# A helical minibinder against a cichlid Ig-like domain

## The starting design

The target is an Ig-like domain-containing protein from cichlid fish (Cichlidae), possibly one domain of a longer chain. The binder is a 93-residue helical miniprotein. All structures and outcomes here are computed predictions, and none comes from an assay.

Target sequence: MMVSYVSAMLSIHPDRSQFFWYDTITLSCEGTDNSGNWTLKRNTSIQTAESCISGWGVSNQTSCTIMDTYASDTGIYWCESDRGECSETINITVTYGVILESPALPVTEDETVTLFCYYKYDEESSATSNFSANFYKDGHLISTQPAGNLTFSAVSLSDEGFYKCEHPTKGQSAQSWMAVKSKGGLRPGVPNPSPRGPVSLQVLDLTLGQHT

Starting binder sequence: MSEVGIIRELVERFVEVAEQEGQNEEELEELREEIDRRLEQSEDLDEETLEEMLEIFEELRDRYKDNGEIKYQAMDGIAALRRQLRRVRAAAQ

Predicted complex (target, then binder):
């Protein structure tokens, strides 16, 4: 990115876009060119362009931490400058069902990447991937994994896409966009539009009622 | 009416609708959104009021543990109020 407003980047920890209730999520705005002040904002079913400092998270300089996440934290998150410049967005889903653990931030070509299918049987249990899981890319079954995880030993650009997983009896996760960038990263003057997938259908289902 | 009273009425209506036979998905979603909105906008409430509201949702979770719709709304209320209590308690320092 060659202009100051496009050098700010949204990061998330843990690096995934799907979470169970009561998880902790930390979001950060990382600008490198000293351009203006950046704030974290979100759209949810009940909030529009709401800044972290209004209270949906604990603000600490350029970061915002959501403690005890719940379903109403599902939404679209981004960094915004005091000049109105916006970062790429991250779609976050918080659910009581099955989640896919997939990187929310772009992964680099040839990296080893492991996707996990997790389910939490009750609020007092740890989440587990100890079940046979189906993995889907762009709506198509690509693998069935008896131990609930799928490893790309060397991820390729063609692995970019929407992923979801499926528990044998508890249903499917939301979709997560997995972006893959080429080795050498972004270059000046040639934008790499990392995490550019459309808004998750599961986010829309949560705002409009039932989901699968 | 007090904020606690308003939340109690919304929760009671949510339970009533959630237990009805037939499809009431639109009304449940409207009630869920209103409850969540009021809990997110509760920053002016004192600690005792927030704790009283928290008890409503804790009782709801325990009483309706076998009804997923009601249980999950209760868990959401608990999470939201814990968030507000942390904010209020930090501000008191």
């Amino acid at each position: 990115m060659m202009v100051s407003y496009v050098s700010a980047m949204l990061s998330i920890h843990p690096d995934r876009s799907q979470f169970f209730w009561y998880d902790t999520i930390t979001l950060s705005c990382e600008g490198t060119d000293n351009s203006g002040n950046w704030t974290l904002k979100r759209n949810t079913s009940i909030q529009t362009a709401e800044s972290c400092i209004s209270g949906w998270g604990v603000s600490n300089q350029t970061s915002c931490t959501i403690m005890d996440t719940y379903a109403s934290d599902t939404g679209i998150y981004w960094c915004e400058s005091d000049r109105g410049e916006c970062s790429e967005t991250i779609n976050i889903t918080v659910t009581y069902g099955v989640i896919l653990e997939s990187p929310a931030l772009p992964v680099t070509e040839d990296e080893t990447v492991t996707l996990f299918c997790y389910y939490k049987y009750d609020e007092e249990s740890s989440a587990t991937s100890n079940f046979s899981a189906n993995f889907y890319k762009d709506g198509h079954l690509i693998s069935t994994q008896p131990a609930g995880n799928l490893t790309f030993s060397a991820v390729s650009l063609s692995d970019e896409g929407f992923y979801k997983c499926e528990h044998p009896t508890k249903g499917q996760s939301a979709q997560s966009w997995m972006a893959v960038k080429s080795k050498g990263g972004l270059r000046p003057g040639v934008p790499n539009p990392s995490p550019r997938g459309p808004v998750s259908l599961q986010v829309l289902d949560l705002t409009l009622g039932q989901h699968t | 009416m007090s904020e606690v009273g308003i939340i109690r009425e919304l929760v009671e209506r949510f339970v009533e609708v959630a237990e009805q036979e037939g499809q009431n998905e639109e009304e449940l979603e409207e009630l869920r959104e209103e409850i969540d909105r009021r809990l997110e906008q509760s920053e002016d409430l004192d600690e005792e009021t927030l704790e009283e509201m928290l008890e409503i949702f804790e009782e709801l979770r325990d009483r309706y543990k076998d009804n997923g719709e009601i249980k999950y709304q209760a868990m959401d209320g608990i999470a939201a109020l814990r968030r507000q209590l942390r904010r209020v308690r930090a501000a008191a320092q």

The binder lays helix 4 across a surface made mostly of target loops. Near one end of that helix, binder Tyr72 and Met75 meet an aromatic patch formed by target Trp21, Tyr22 and Tyr96. In the middle, binder Asp76, Ala79 and Ala80 lie against target Tyr70. Farther along, binder Arg83, Arg86 and Arg87 hydrogen-bond to the target's backbone, and the first two also pair with target Asp73 and Asp68, respectively.

From helix 2, binder Asp36 and Glu40 hydrogen-bond to target Ser72 and Tyr70, respectively. From helix 3, binder Arg61 forms a salt bridge with target Glu123.

Each round mutates the working design, meaning the best binder so far, and is compared with it. Every mutation is in the binder.

## Around target Tyr70

Round 1 combines Glu25Gly and Glu40Asp in helix 2 with Asp76Thr and Ala79Gly in helix 4. On this prediction, the set would make binding weaker, and it is dropped. The variant cannot be placed reliably on the target, so we reason from the old contacts.

Binder Glu25 has no lasting partner, but the other three all touch target Tyr70. Aspartate shortens the reach of position 40, and threonine may not reproduce the hydrogen bond from Asp76 to target Tyr96. Glycine removes the Ala79 methyl group that rests against target Tyr22, Asp68 and Tyr70, and it also tends to destabilize helices. Any of these could contribute.

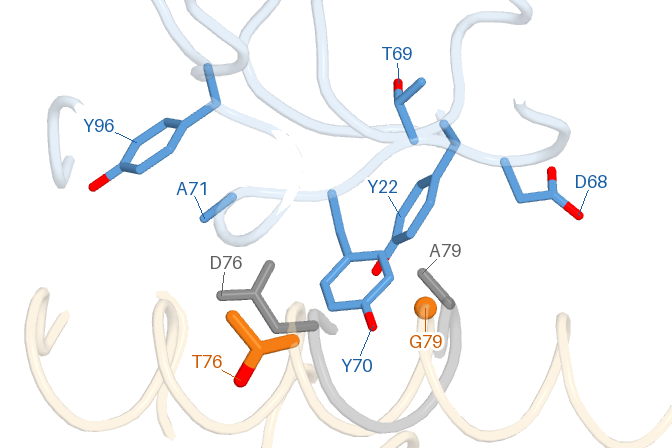
Asp76Thr and Ala79Gly near target Tyr22, Asp68, Tyr70 and Tyr96, with old side chains in gray, new ones in orange and target residues in blue. Throughout, dashed lines are the polar contacts of just the one model drawn; only those that persist from model to model count as bonds in the text.

Round 2 tests Asp76Glu alone. With it introduced, the predicted affinity falls sharply, and the starting design stays. Binder Asp76 fits against target Tyr70 and Tyr96 and hydrogen-bonds to the latter, whereas the glutamate variant has no dependable docked position. The charge is unchanged and the side chain is only one methylene longer, which suggests that this site needs a precisely placed carboxylate.

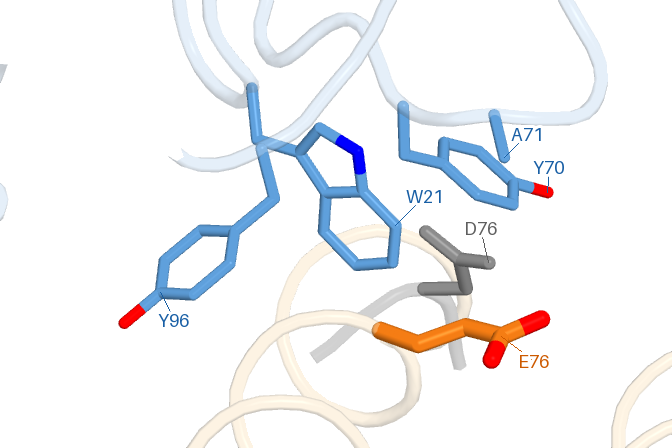
Asp76Glu with target Trp21, Tyr70, Ala71 and Tyr96.

Round 3 makes Glu40Gln in helix 2. The model says this strengthens the interface, and the variant becomes the working design. Binder Gln40 keeps the hydrogen bond to target Tyr70 and adds one to target Gln47. One turn away, binder Asp36 now also rests against target Tyr70 and hydrogen-bonds to it.

Glutamine has the reach of glutamate, but its neutral amide can donate hydrogen bonds as well as accept them. That versatility, and the removal of a negative charge beside Asp36, may explain the gain.

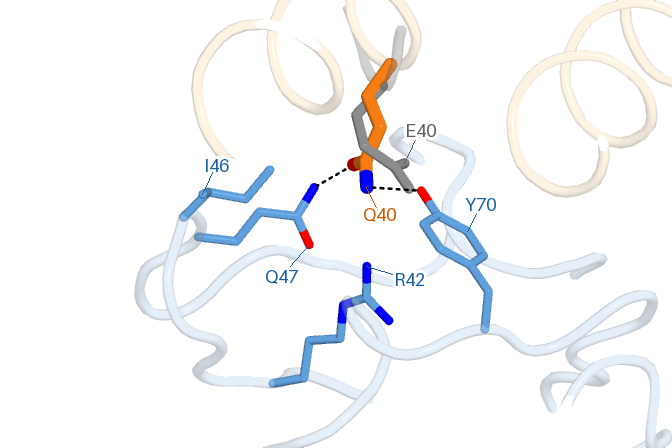
Glu40Gln with target Arg42, Ile46, Gln47 and Tyr70.

## Helix 4 and helix 1

Round 4 brings Arg32His in helix 2 together with Glu69Asp, Tyr72Phe and Arg83Glu in helix 4. These would make predicted binding much weaker, so none is kept. No convincing complex emerges.

Binder Arg32 and Glu69 have no regular partners, and phenylalanine preserves the ring with which Tyr72 meets target Tyr96. The likeliest suspect is Arg83Glu, although it is not isolated. Binder Arg83 lies along target Tyr70, hydrogen-bonds to the backbone of target Met67 and Asp68, and pairs with target Asp73. Glutamate might ease the repulsion from nearby target Arg42, but it cannot donate those hydrogen bonds and would face an acid.

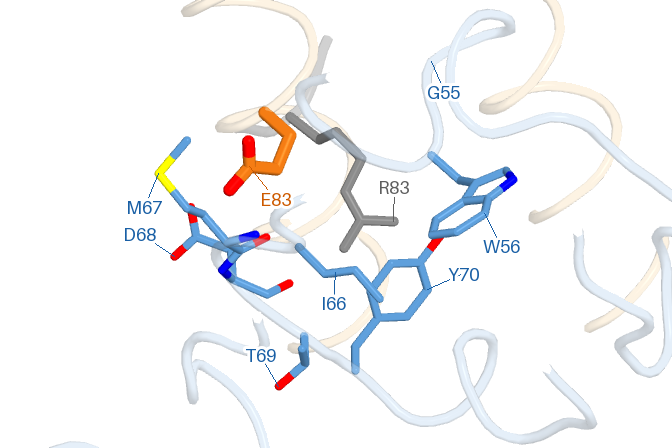
Arg83Glu, with the variant laid onto the earlier design's pose, near target Met67, Asp68 and Tyr70.

Round 5 introduces Glu16Arg in helix 1. The computed affinity holds about steady, and the working design is unchanged. Neither side chain engages the target, which probably explains why even a charge reversal is tolerated here.

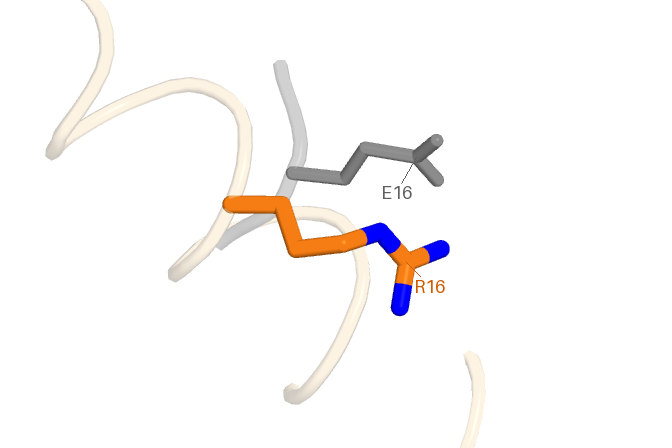
Glu16Arg, with no target residue close enough to be drawn.

Round 6 tries Ile7Val, also in helix 1. The model leaves the interface essentially intact, and the mutation is not adopted in this round. Valine is one carbon smaller than isoleucine, and neither contacts the target. The backbone hydrogen bond from binder Tyr72 to target Tyr96, seen in the starting design, reappears without an evident benefit.

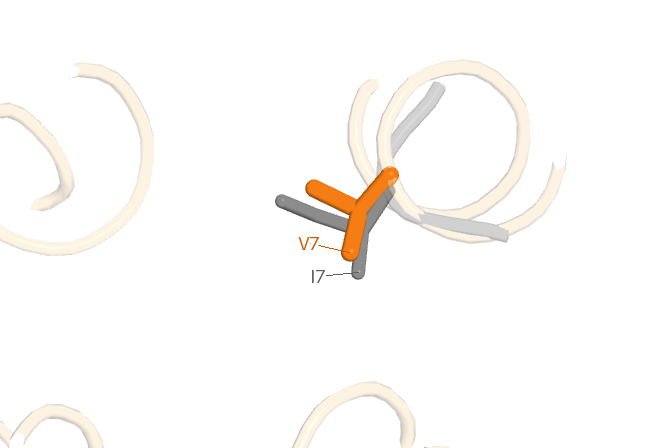
Ile7Val, with no target residue near enough to show.

## The aromatic patch and the acidic stretch

Round 7 combines Glu29Asp in helix 2, Arg61Phe in helix 3, and Met75Ile and Ile78Phe in helix 4. On this prediction, binding would be far weaker, and the set is discarded. Where the variant sits is uncertain.

Phenylalanine at 61 cannot form the salt bridge to target Glu123. Binder Met75 nestles against target Trp21 and Tyr96, with a backbone hydrogen bond to target Tyr22, and a stiffer, branched isoleucine may fit those rings poorly. Binder Ile78 only grazes target Tyr22, so a phenyl ring could crowd that spot, while Glu29 has no stable contact to lose. These effects cannot be separated.

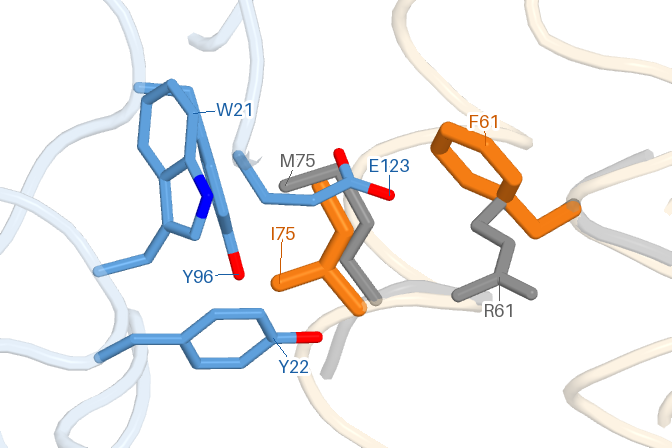
Met75Ile and Arg61Phe, with the variant laid onto the earlier design's pose, beside target Trp21, Tyr22, Tyr96 and Glu123.

Round 8 makes Asp36Phe and Arg37Gly in helix 2, and Arg82Glu and Arg83Thr in helix 4. The expected affinity drops steeply, and the working design stands. Again the binder finds no well-defined seat.

Phenylalanine cannot make the hydrogen bonds from binder Asp36 to target Tyr70 and Ser72, and glycine gives up the light touch of Arg37 on target Ile46. In the working design, binder Arg82 forms a salt bridge with target Asp68, so glutamate would turn attraction into repulsion. Threonine is too short and uncharged to take over the network of Arg83. The losses probably add up.

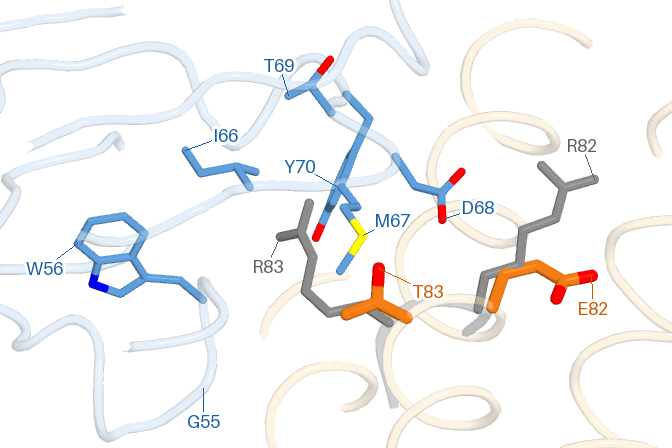
Arg83Thr and Arg82Glu, with the variant laid onto the earlier design's pose, near target Met67, Asp68 and Tyr70.

Round 9 places Asn67His in the binder loop before helix 4. The model says the interface is about as strong as before, so the working design stays. Both residues are polar and neither holds a contact with the target, consistent with a permissive loop position.

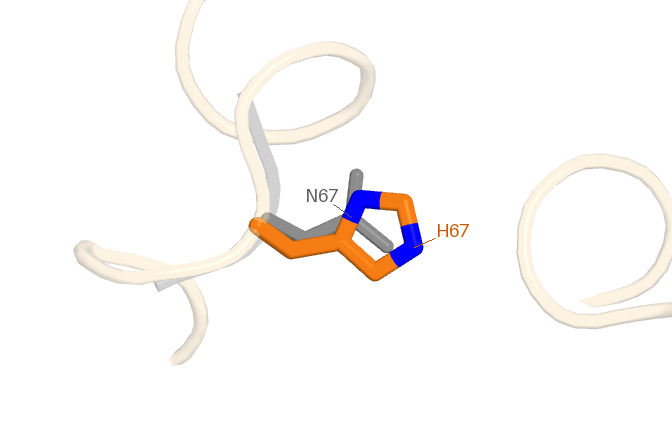
Asn67His, with no target residue within drawing distance.

Round 10 changes helix 4 with Lys71Thr, Met75Lys, Ala79Leu and Arg86Leu. Together they would make modelled binding much weaker, and they are set aside. The prediction offers no trustworthy arrangement of the two chains.

Binder Lys71 has no consistent partner. Lysine at 75 puts a charge where methionine lies against target Trp21 and Tyr96. Leucine at 79 needs more room than alanine between target Tyr22, Asp68 and Tyr70. Leucine at 86 might still touch target Met67, but it forfeits the salt bridge to target Asp68. No single cause is established.

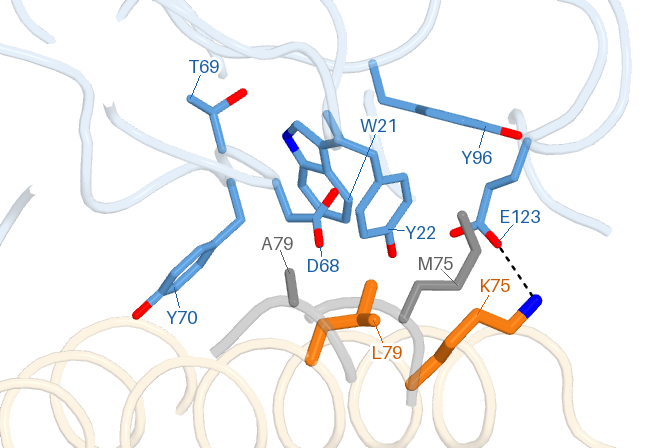
Met75Lys and Ala79Leu with target Trp21, Tyr22, Asp68, Tyr70 and Tyr96.

## Helices 2 and 4 and the surrounding loops

Round 11 combines Glu29Gly and Asp36Ala in helix 2 with Tyr72Glu and Ala80Val in helix 4. With these introduced, the predicted affinity falls a long way, and none is carried forward. This time the new contacts can be inspected.

Binder Ala36 merely brushes target Ile46, losing the hold that aspartate has on target Tyr70 and Ser72. Binder Glu72 lies against target Trp21 and Tyr96, Val80 still meets target Tyr70, and position 29 remains out of contact. Elsewhere, binder Gln40 loses target Gln47 and Met75 loses target Tyr96, while Asp76 gains a hydrogen bond to the backbone of target Ala71. The lost polar contacts are a plausible cause, but added bulk at 80 or charge at 72 could also matter.

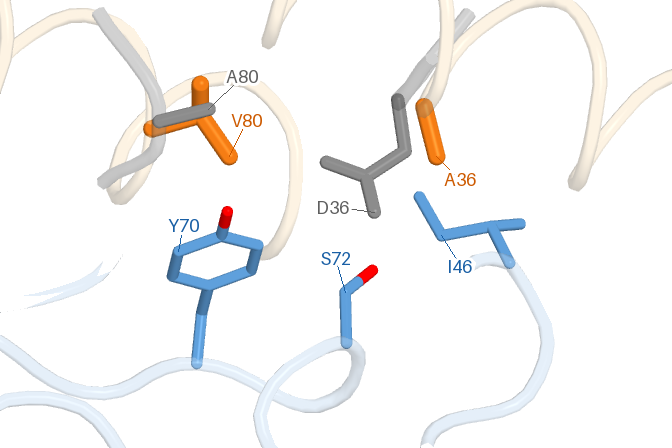
Asp36Ala and Ala80Val with target Ile46, Tyr70 and Ser72.

Round 12 makes Arg37Lys in helix 2 and Ala79Arg, Ala80Arg and Arg83Asp in helix 4. The model says they greatly weaken the interface, so the working design is retained. The variant fails to settle into a credible complex.

Lysine is a conservative change at a position that only skims target Ile46. The others are drastic: two long arginines replace alanines lying close against target Tyr70, and an acid replaces the partner of target Asp73. Crowding and repulsion are reasonable guesses.

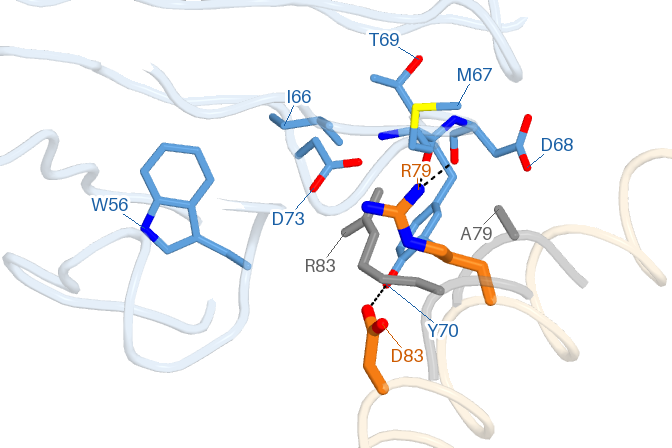
Ala79Arg and Arg83Asp with target Met67, Asp68, Tyr70 and Asp73.

Round 13 joins Ile7Val in helix 1, Glu43Ser and Asn67His in loops, and Leu81Thr in helix 4. On this prediction, they would make binding stronger, and all four enter the working design. None of these positions has a persistent target contact before or after, so the contacts do not explain the gain.

Ile7Val and Asn67His each make little difference alone. That points toward Glu43Ser, Leu81Thr or the combination, perhaps acting through the binder's own fold.

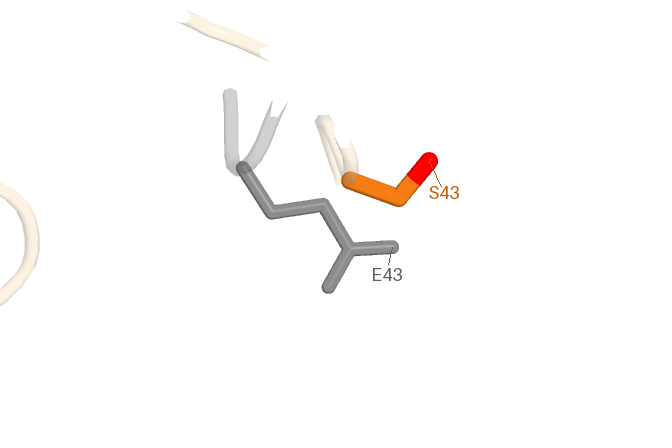
Glu43Ser, with no target residue close enough to appear.

Round 14 tests Ala80Leu alone, in helix 4. The computed affinity falls sharply, and alanine stays. Binder Leu80 still touches target Tyr70, but binder Asp36 no longer packs against that ring. The larger side chain probably disturbs how helices 2 and 4 close around the tyrosine. This reading also fits the valine and arginine variants at 80, though those carry other mutations.

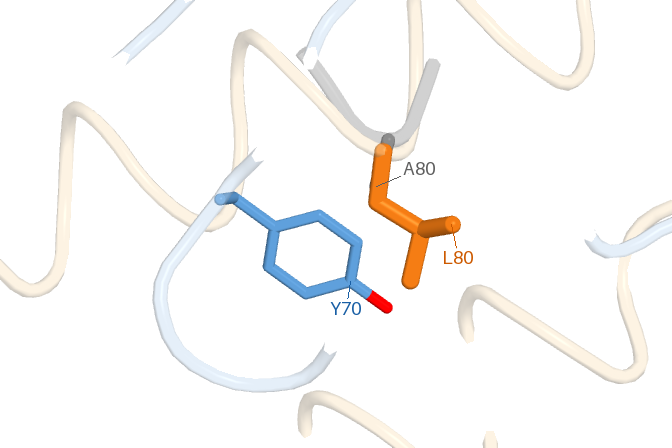
Ala80Leu beside target Tyr70.

Round 15 makes Glu33Asp in helix 2. The model says the interface remains about as strong, and the mutation is not kept. Both acids rest against target Ile46, so this contact appears to tolerate a shorter side chain. Binder Met75 gains contact with target Tyr22, with no clear effect.

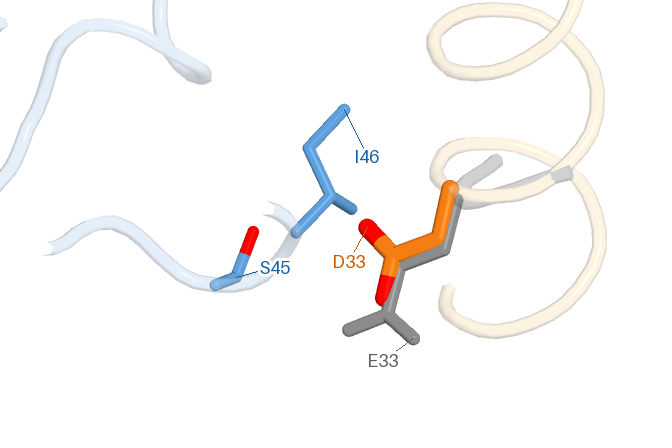
Glu33Asp with target Ser45 and Ile46.

## What this target wants

The best design is the one from round 13, carrying Ile7Val, Glu40Gln, Glu43Ser, Asn67His and Leu81Thr. It is predicted to bind far better than the starting design, and its interface is modelled with confidence.

Final binder sequence: MSEVGIVRELVERFVEVAEQEGQNEEELEELREEIDRRLQQSSDLDEETLEEMLEIFEELRDRYKDHGEIKYQAMDGIAATRRQLRRVRAAAQ

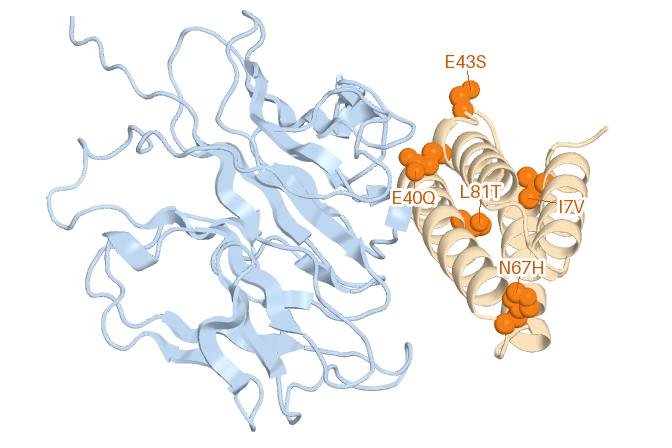
The whole final complex, with the target in pale blue, the binder in pale orange and side chains that differ from the start as orange spheres.

The predictions favor a close fit around target Tyr70, and single mutations give the clearest guidance. Binder position 76 does best with a short aspartate that hydrogen-bonds to target Tyr96, and position 80 with a small alanine. Position 40 prefers glutamine to glutamate. Its hydrogen bond to target Tyr70 persists in the final complex, although the one to target Gln47 does not.

The remaining preferences rest on modelled contacts and grouped mutations, so they are less certain. The predictions favor binder Asp36 for hydrogen bonds to target Tyr70 and Ser72, a small Ala79, and Tyr72 and a flexible, nonpolar Met75 at the aromatic patch. They also favor arginines at binder positions 61, 83 and 86, facing target Glu123, Asp73 and Asp68, respectively, with binder Arg87 reaching the backbone of target Ser54.

The changes to avoid, on these predictions, are extra length at binder position 76, bulk at 79 or 80, loss of hydrogen bonding at 36, and acids facing target Asp68 or Asp73. Binder positions 7, 16, 33 and 67 tolerate the substitutions tried.